A helical minibinder for glutamate 5-kinase

The starting design was a 76-residue minibinder with three helices, set against glutamate 5-kinase. All structures and outcomes described here came from computational prediction and assessment of the interface, not from measurement.

Target sequence: MGIRDELQTEVAAAFNTDLQDAVKDFTGTYTVRSDWDPVTETGTETQVTYSGRGVLARYKLRRIDGVNILHGDVKLTALVNEVTDKPAVEHIITAPDPITGVLQRYEVITASADSAGAAYSIQLRRA

Starting design: MYKEFFKAAKQDNTDAENEEILREFEELLYQKMAKKYGGESEKEVRRVVRQHMIIFEPIVLHFGQQNEAARKARHQ

The two are predicted to dock like this:
């Protein structure tokens, strides 16, 4: 068993106990276009929905540069094995605002699976 | 080590205290990984540990923001 598995186990246990009040459920959605017909230039759009849970926080002021990270952007951190699909740019994630708790729709600006694939780090912006 | 970190992160800490909590946890995680990966260089183990800290830093940030909001509500 590697450190990645240990980290996922320990953090998931904490999400159920010590961190319950910090962990929020979220849903993600994106559109898949299929059945493309080049003659008619038409296709079928299908919306895919997925779920997970994670910790949301605003970025520190020193991180906000007005170009890549804007005021109001939210960082969502989730365990890879708890999210049922892979978050990506242009997905819509619905989650509680980290300060107010009000459910908000966010667009994914960046998403990565760093830390040897243990966690997603997702930059969100109000859609 | 994990439970102690999570409990410390929930406290109403100063920014300096939160930075120390993260630094101390990163060192503990480094020691744990260095023990398991004895064949790897210190530089490489520290790099991997640094990547893992992206899991733990947002926890400290979240509670810090919650605690600050609570303080502001009390002084309104």
């Amino acid at each position: 068993m590697g450190i990645r598995d240990e980290l996922q186990t320990e953090v998931a246990a904490a999400f159920n106990t010590d961190l319950q009040d910090a962990v929020k459920d979220f849903t993600g959605t994106y559109t898949v276009r299929s059945d493309w017909d080049p003659v008619t230039e038409t296709g079928t759009e299908t919306q895919v929905t997925y779920s997970g849970r994670g910790v949301l926080a605003r970025y520190k002021l020193r991180r906000i540069d007005g170009v890549n990270i804007l005021h109001g952007d939210v960082k969502l951190t989730a365990l890879v094995n708890e999210v049922t699909d892979k978050p990506a740019v242009e997905h819509i994630i619905t989650a509680p605002d980290p300060i107010t708790g009000v459910l908000q729709r966010y667009e994914v600006i960046t998403a990565s699976a760093d830390s040897a694939g243990a966690a997603y780090s997702i930059q969100l912006r109000r859609a | 080590m994990y439970k102690e970190f999570f409990k410390a992160a929930k406290q109403d800490n100063t920014d300096a205290e939160n930075e120390e909590i993260l630094r101390e946890f990163e060192e503990l995680l480094y020691q744990k990984m260095a023990k398991k990966y004895g064949g790897e260089s210190e530089k490489e183990v520290r790099r991997v540990v640094r990547q893992h800290m992206i899991i733990f830093e947002p926890i400290v940030l979240h509670f810090g923001q919650q605690n600050e909001a609570a303080r502001k509500a009390r002084h309104q």

The binder's third helix made most of the contacts. Its H52, I55, F56, I59 and F63 lay along a nonpolar surface including target I3, L7, V11, L19 and A22, while its H62 and Q65 hydrogen-bonded to the backbone of a target strand at L56 and R58. The first two helices added packing and salt bridges to target E6. Each design was compared with the incumbent, the best design up to that point. All mutations were in the binder.

Design 1. F63W and Q65F changed a ring resting on target L19 and A22 and an amide that touched target A57 and hydrogen-bonded to the R58 backbone. For this binder, the pair was predicted to be binding-neutral, and the start remained the incumbent. W63 met target D21, while F65 lay against target R58 and I99. New packing may have offset the lost hydrogen bond.

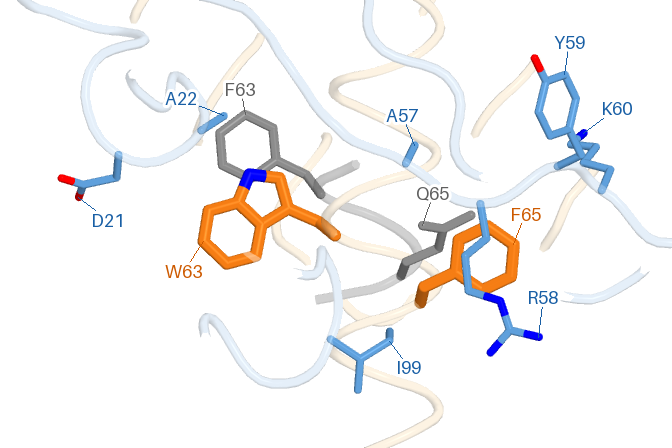
F63W and Q65F, with old side chains in gray, new ones in orange, and target residues including D21, R58 and I99 in blue. Throughout, dashed lines are the polar contacts of just the one model drawn; the text goes by what most predictions agree on, which may be fewer bonds.

Design 2. Q65N shortened the amide side chain beside target A57 and R58 by one carbon. The computed verdict was improved binding, and this design became the incumbent. N65 kept the hydrogen bond to the target R58 backbone, and binder Y37, V45 and Q51 gained contacts elsewhere. A shorter side chain may make the same bond while giving up less freedom of movement.

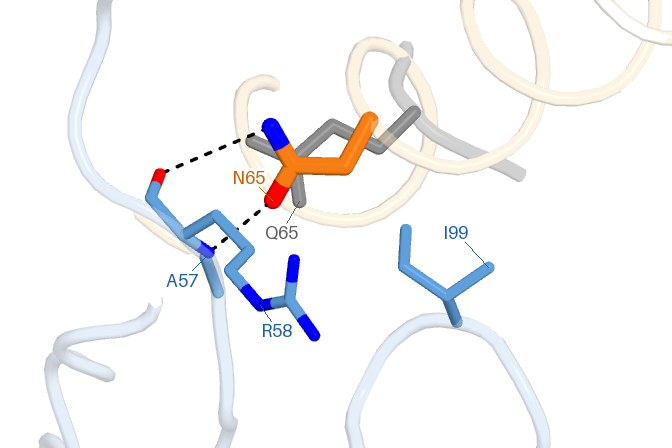
Q65N beside target A57, R58 and I99.

Design 3. I55V trimmed a side chain nestled among target V11, F15 and L79. Our model estimated that binding changed little, so the mutation was not kept. The valine still reached target F15 and L79, which suggests that a slightly smaller branched hydrocarbon could serve here.

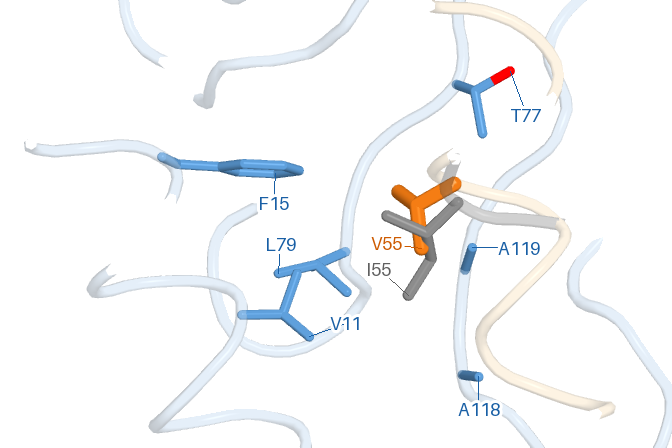
I55V among target V11, F15 and L79.

Design 4. N65Y put an aromatic ring in place of the amide bonded to the target R58 backbone. The bottom line was poorer predicted binding. Y65 lay against target R58 and I99 without the hydrogen bond, much as F65 had. Ring packing apparently could not match a compact amide at this strand.

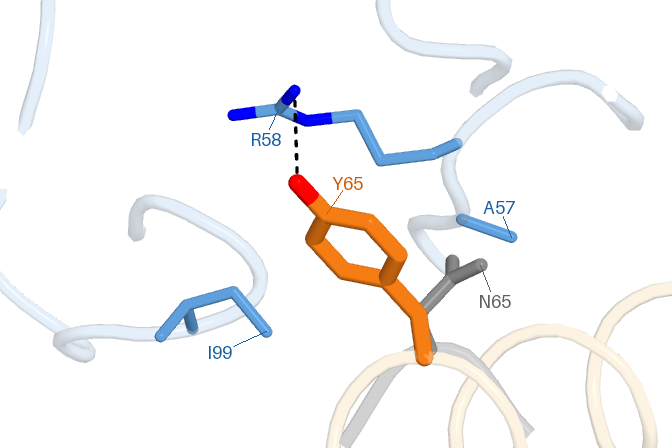
N65Y near target A57, R58 and I99.

Design 5. Y2I replaced a first-helix tyrosine that hydrogen-bonded to target E10 and touched target A14, D18 and L19. With Y2I in place, modelled binding fell. Isoleucine retained the last three neighbours but lost E10. It has neither the reach of the ring nor a hydroxyl to offer a carboxylate, which probably explains the decline.

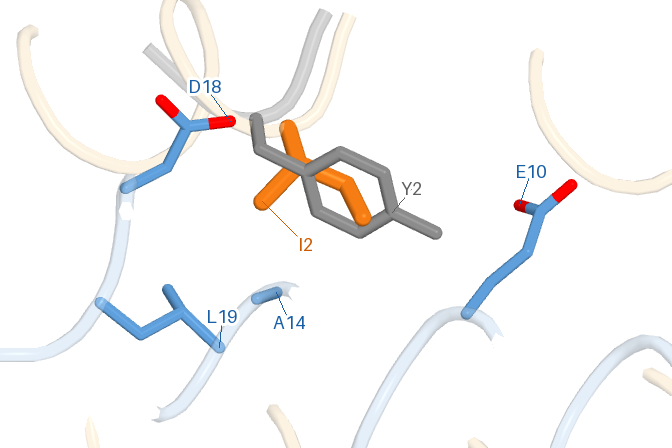
Y2I with target E10, A14, D18 and L19.

Design 6. R47E and V49A altered two third-helix residues: R47 had no persistent target partner, and V49 only grazed target L7. On this prediction, the pair would make binding weaker. Neither new residue held a contact, so direct interactions offer little explanation. Charge reversal or looser packing within the binder might have contributed.

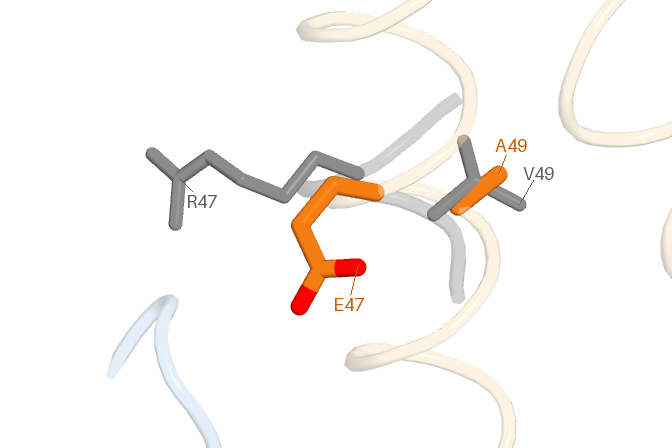
R47E and V49A, with the old binder laid onto the new pose and no target residue near enough to draw.

Design 7. M1F placed a ring at the binder's first position, where methionine had only brushed target E10. For this binder, the mutation was predicted to hinder binding. F1 found no lasting partner, and binder Q66 lost its hydrogen bond to the target P98 backbone. The local contacts leave the cause unclear.

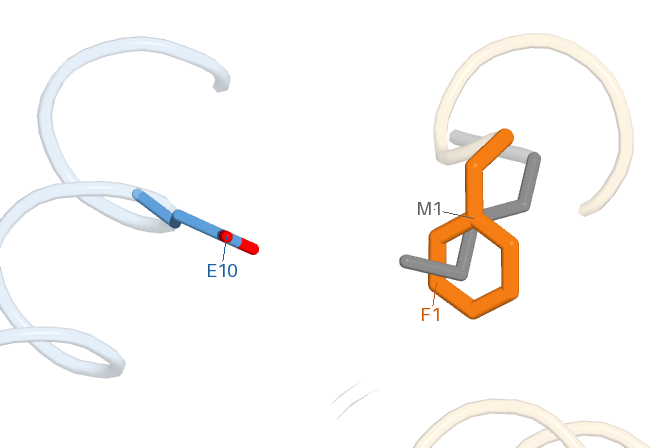
M1F near target E10.

Design 8. M1Y exchanged the same methionine, at the fringe of target E10, for tyrosine. The verdict was reduced binding in the model. Y1 also just skimmed E10, while binder I55 lost touch with target L79. Both rings tried here fared worse than methionine, perhaps through an indirect effect on how the binder sat.

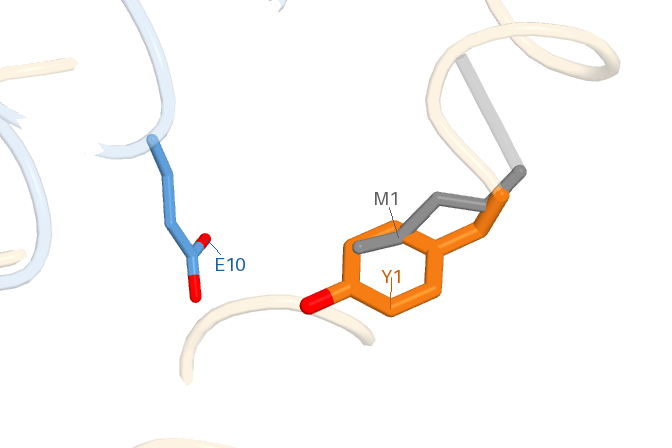
M1Y near target E10.

Design 9. I54H introduced a polar ring where isoleucine leaned on target D114. Our model estimated that binding was essentially unchanged, and I54 stayed. H54 hydrogen-bonded to D114 and touched target A119, but contacts lapsed elsewhere. A new hydrogen bond need not be a net gain, since both partners must first give up bonds to water.

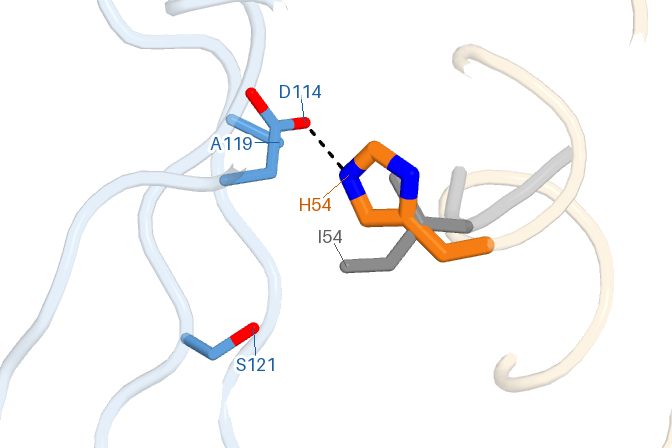
I54H beside target D114, A119 and S121.

Design 10. F63W, now on its own, enlarged the ring that rested on target A22. The bottom line was that predicted binding was unaffected, and the incumbent stood. W63 covered target D21 as well as A22, suggesting that the site had room for extra bulk but little use for it.

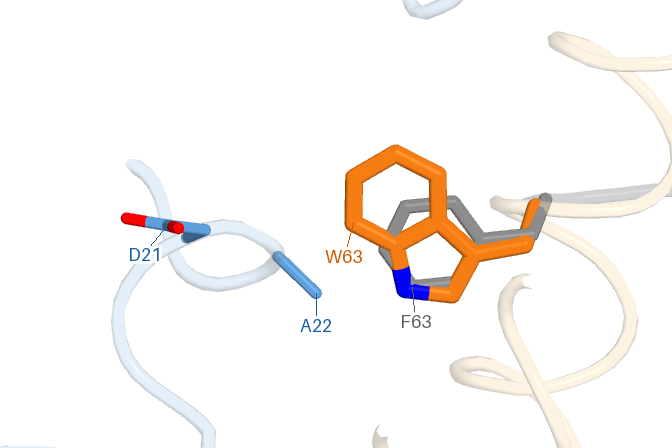
F63W with target D21 and A22.

Design 11. L29Y and Y37I came together. Binder L29 had touched target L7, while the loop residue Y37 had lain against target G2, I3 and E6 and hydrogen-bonded to the target M1 backbone. With both in place, expected binding fell. Y29 still met L7, but I37 kept only I3 and E6. Either reduced coverage of the target's amino terminus or crowding at position 29 could have been responsible.

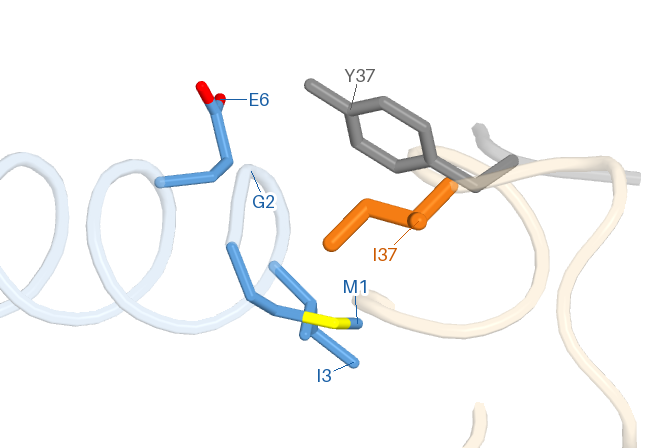
Y37I beside target M1, G2, I3 and E6.

Design 12. F56R and F63D substituted charges for two rings, the first contacting target V11 and L19 and the second target A22. On this prediction, binding would be far weaker. The variant could not be placed reliably on the target, so its contacts are unknown. Forcing charges onto a nonpolar surface was the likely problem, although the two mutations were not separated.

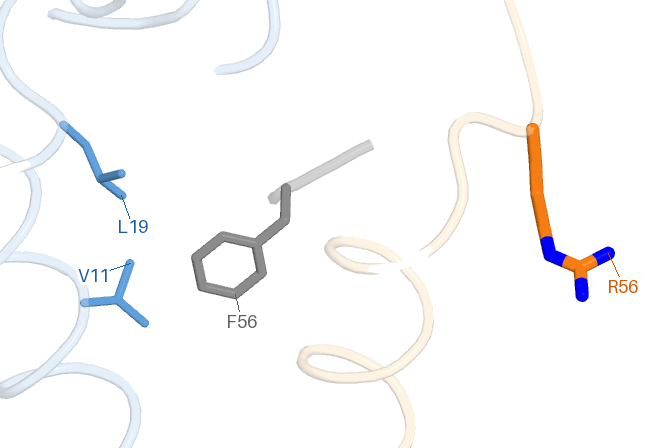
F56R near target V11 and L19, with the variant laid onto the earlier design's pose.

Design 13. I59E brought a carboxylate to a position seated against target L19, A22 and V55. For this binder, I59E was predicted to hinder binding. The glutamate made only glancing contact with those residues and with target F15 and V23. None of these side chains can compensate a charge for losing water, which probably made glutamate a poor fit.

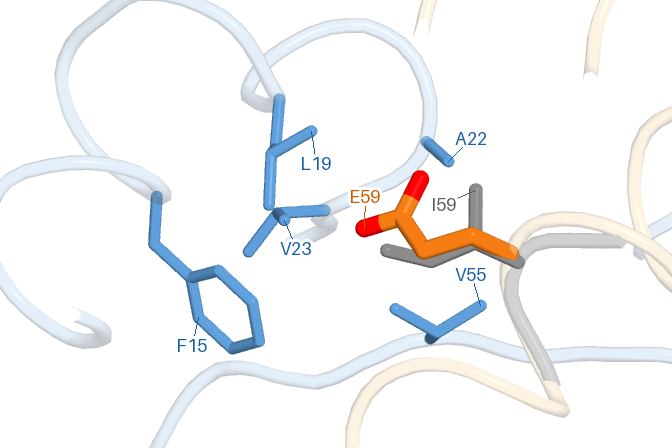
I59E among target F15, L19, A22, V23 and V55.

Design 14. Y37F and Q51G removed the hydroxyl from the tyrosine bonded to the target M1 backbone and the whole side chain that touched target A116. The computed verdict was improved binding, and both mutations joined Q65N in the incumbent. The binder shifted, leaving F37 without a stable contact and G51 just grazing target D114 and S115. Binder Y2 now hydrogen-bonded to target E6, and binder K3 formed a salt bridge with target D18. The benefit may have come from this reseating, but neither mutation can be credited alone.

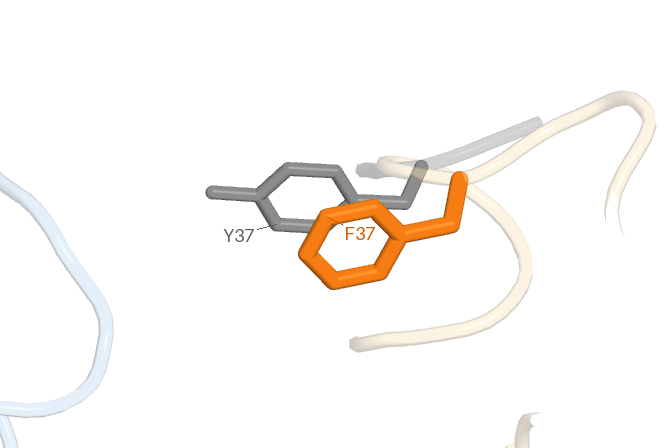
Y37F, with the old binder laid onto the new pose and no target residue near enough to draw.

Design 15. H52F replaced a histidine that hydrogen-bonded to target D114 and touched target I3, L7, S115 and A116. Our model estimated no real change in binding, so H52 stayed. The pose moved again, and F52 sat among target R4, L7, Q8, V11, L79 and A118. Nonpolar packing may have balanced the lost polar interaction.

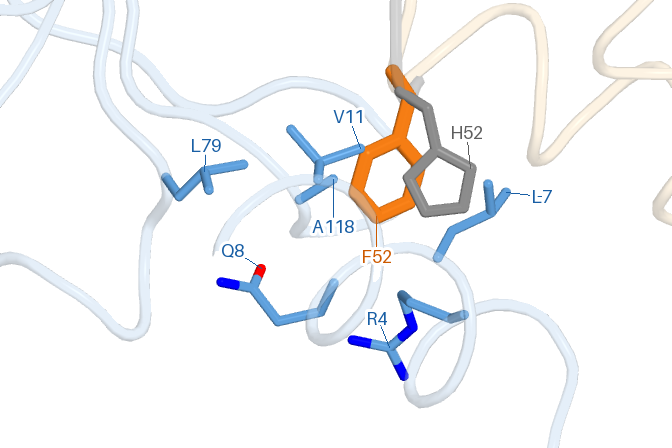
H52F among target R4, L7, Q8, V11, L79 and A118, with the old binder laid onto the new pose.

Design 16. F63V shrank the side chain lying on target L19 and A22. The bottom line was much the same predicted binding, and F63 was retained. Valine made no consistent contact, implying that the ring contributed little. This hints that design 12 suffered from F56R or from the charge at 63, more than from the loss of this ring.

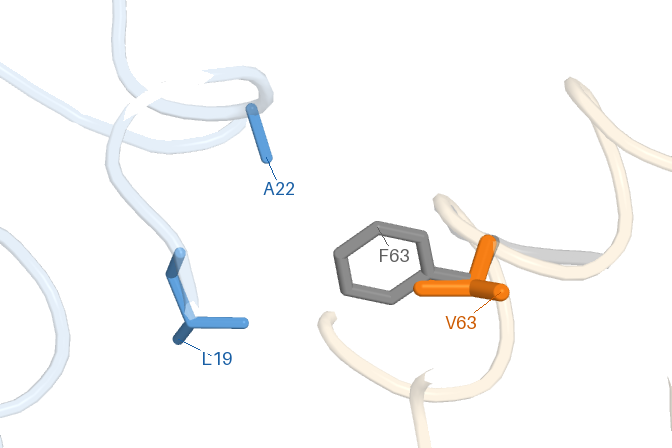
F63V near target L19 and A22.

Design 17. P58A replaced a proline within the third helix that touched target K75. With P58A in place, predicted binding rose sharply, and this design became the incumbent. The binder shifted, A58 settled against target V55 and T77, and binder Y2 regained its hydrogen bond to target E10. Proline lacks the backbone NH needed for helical hydrogen bonding, so its removal plausibly let the main binding helix sit better.

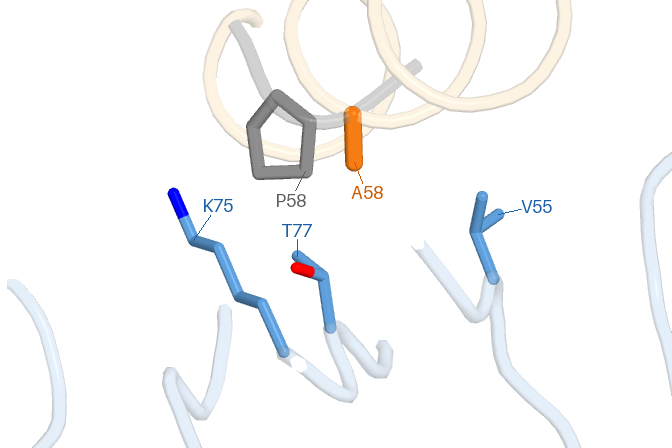
P58A with target V55, K75 and T77.

Design 18. A58S added a hydroxyl to the alanine facing target V55 and T77. On this prediction, binding would be no different, and alanine stayed. Serine kept both contacts and hydrogen-bonded to T77, a gain perhaps cancelled by the cost of shedding water or by its weaker preference for helices.

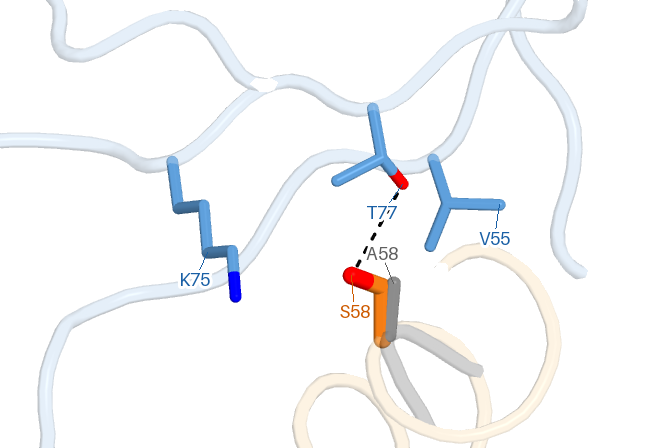
A58S with target V55, K75 and T77.

Design 19. A58Y put a much larger residue at the same contact with target V55 and T77. For this binder, the mutation was computed to be binding-neutral and was not kept. Tyrosine additionally reached target K75 and L76. Since alanine, serine and tyrosine fared alike, the large gain at this position probably came from removing proline.

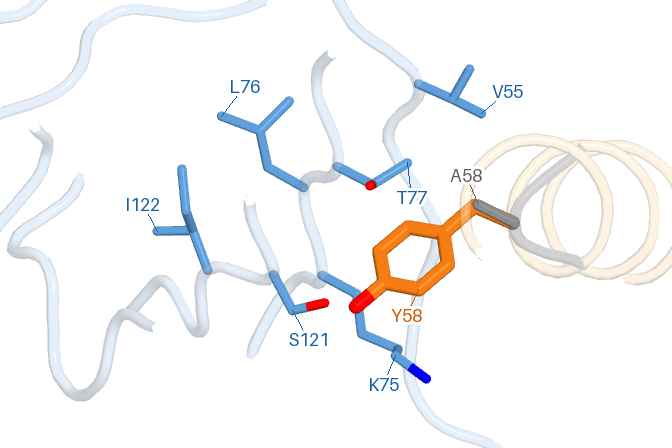
A58Y beside target V55, K75, L76 and T77.

The best design overall was design 17, carrying Y37F, Q51G, P58A and Q65N. Its predicted binding was far better than that of the start, and its interface was modelled with confidence.

Final design: MYKEFFKAAKQDNTDAENEEILREFEELLYQKMAKKFGGESEKEVRRVVRGHMIIFEAIVLHFGNQNEAARKARHQ

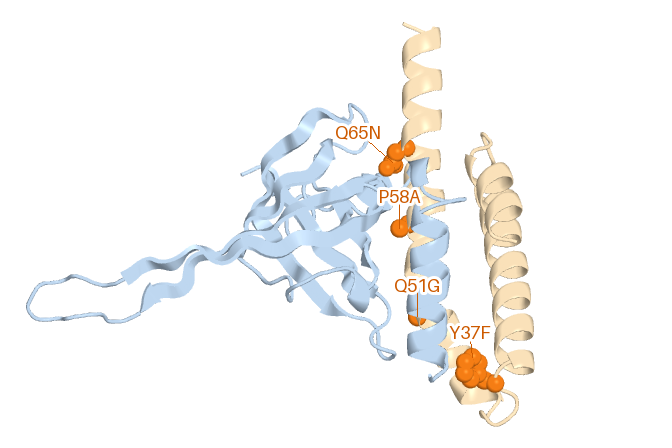
The final complex, with the target in pale blue, the binder in pale orange, and side chains that differ from the start as orange spheres.

For this target, the predictions favored a third helix without proline at 58 and with a nonpolar face. Binder I55, F56 and I59 carried that face over target V11, F15, L19, A22, V55 and L79, with valine an acceptable substitute for I55. Beside it, binder H62 and N65 hydrogen-bonded to the target's strand backbone, and the short amide was the best residue tried at 65. On the first helix, tyrosine at 2, able to reach target E10, was preferred to isoleucine. Binder F37 and G51 were favored as a pair, and in the final pose F37 covered target G2, I3 and E6.

Binder positions 52, 54 and 63 tolerated the single substitutions tried, but extra contacts there brought no predicted gain. The predictions argued against charges on the nonpolar face, whether at 59 or at 56 and 63 together, and against aromatic rings in place of binder M1 or N65. They also disfavored R47E with V49A, and L29Y with Y37I.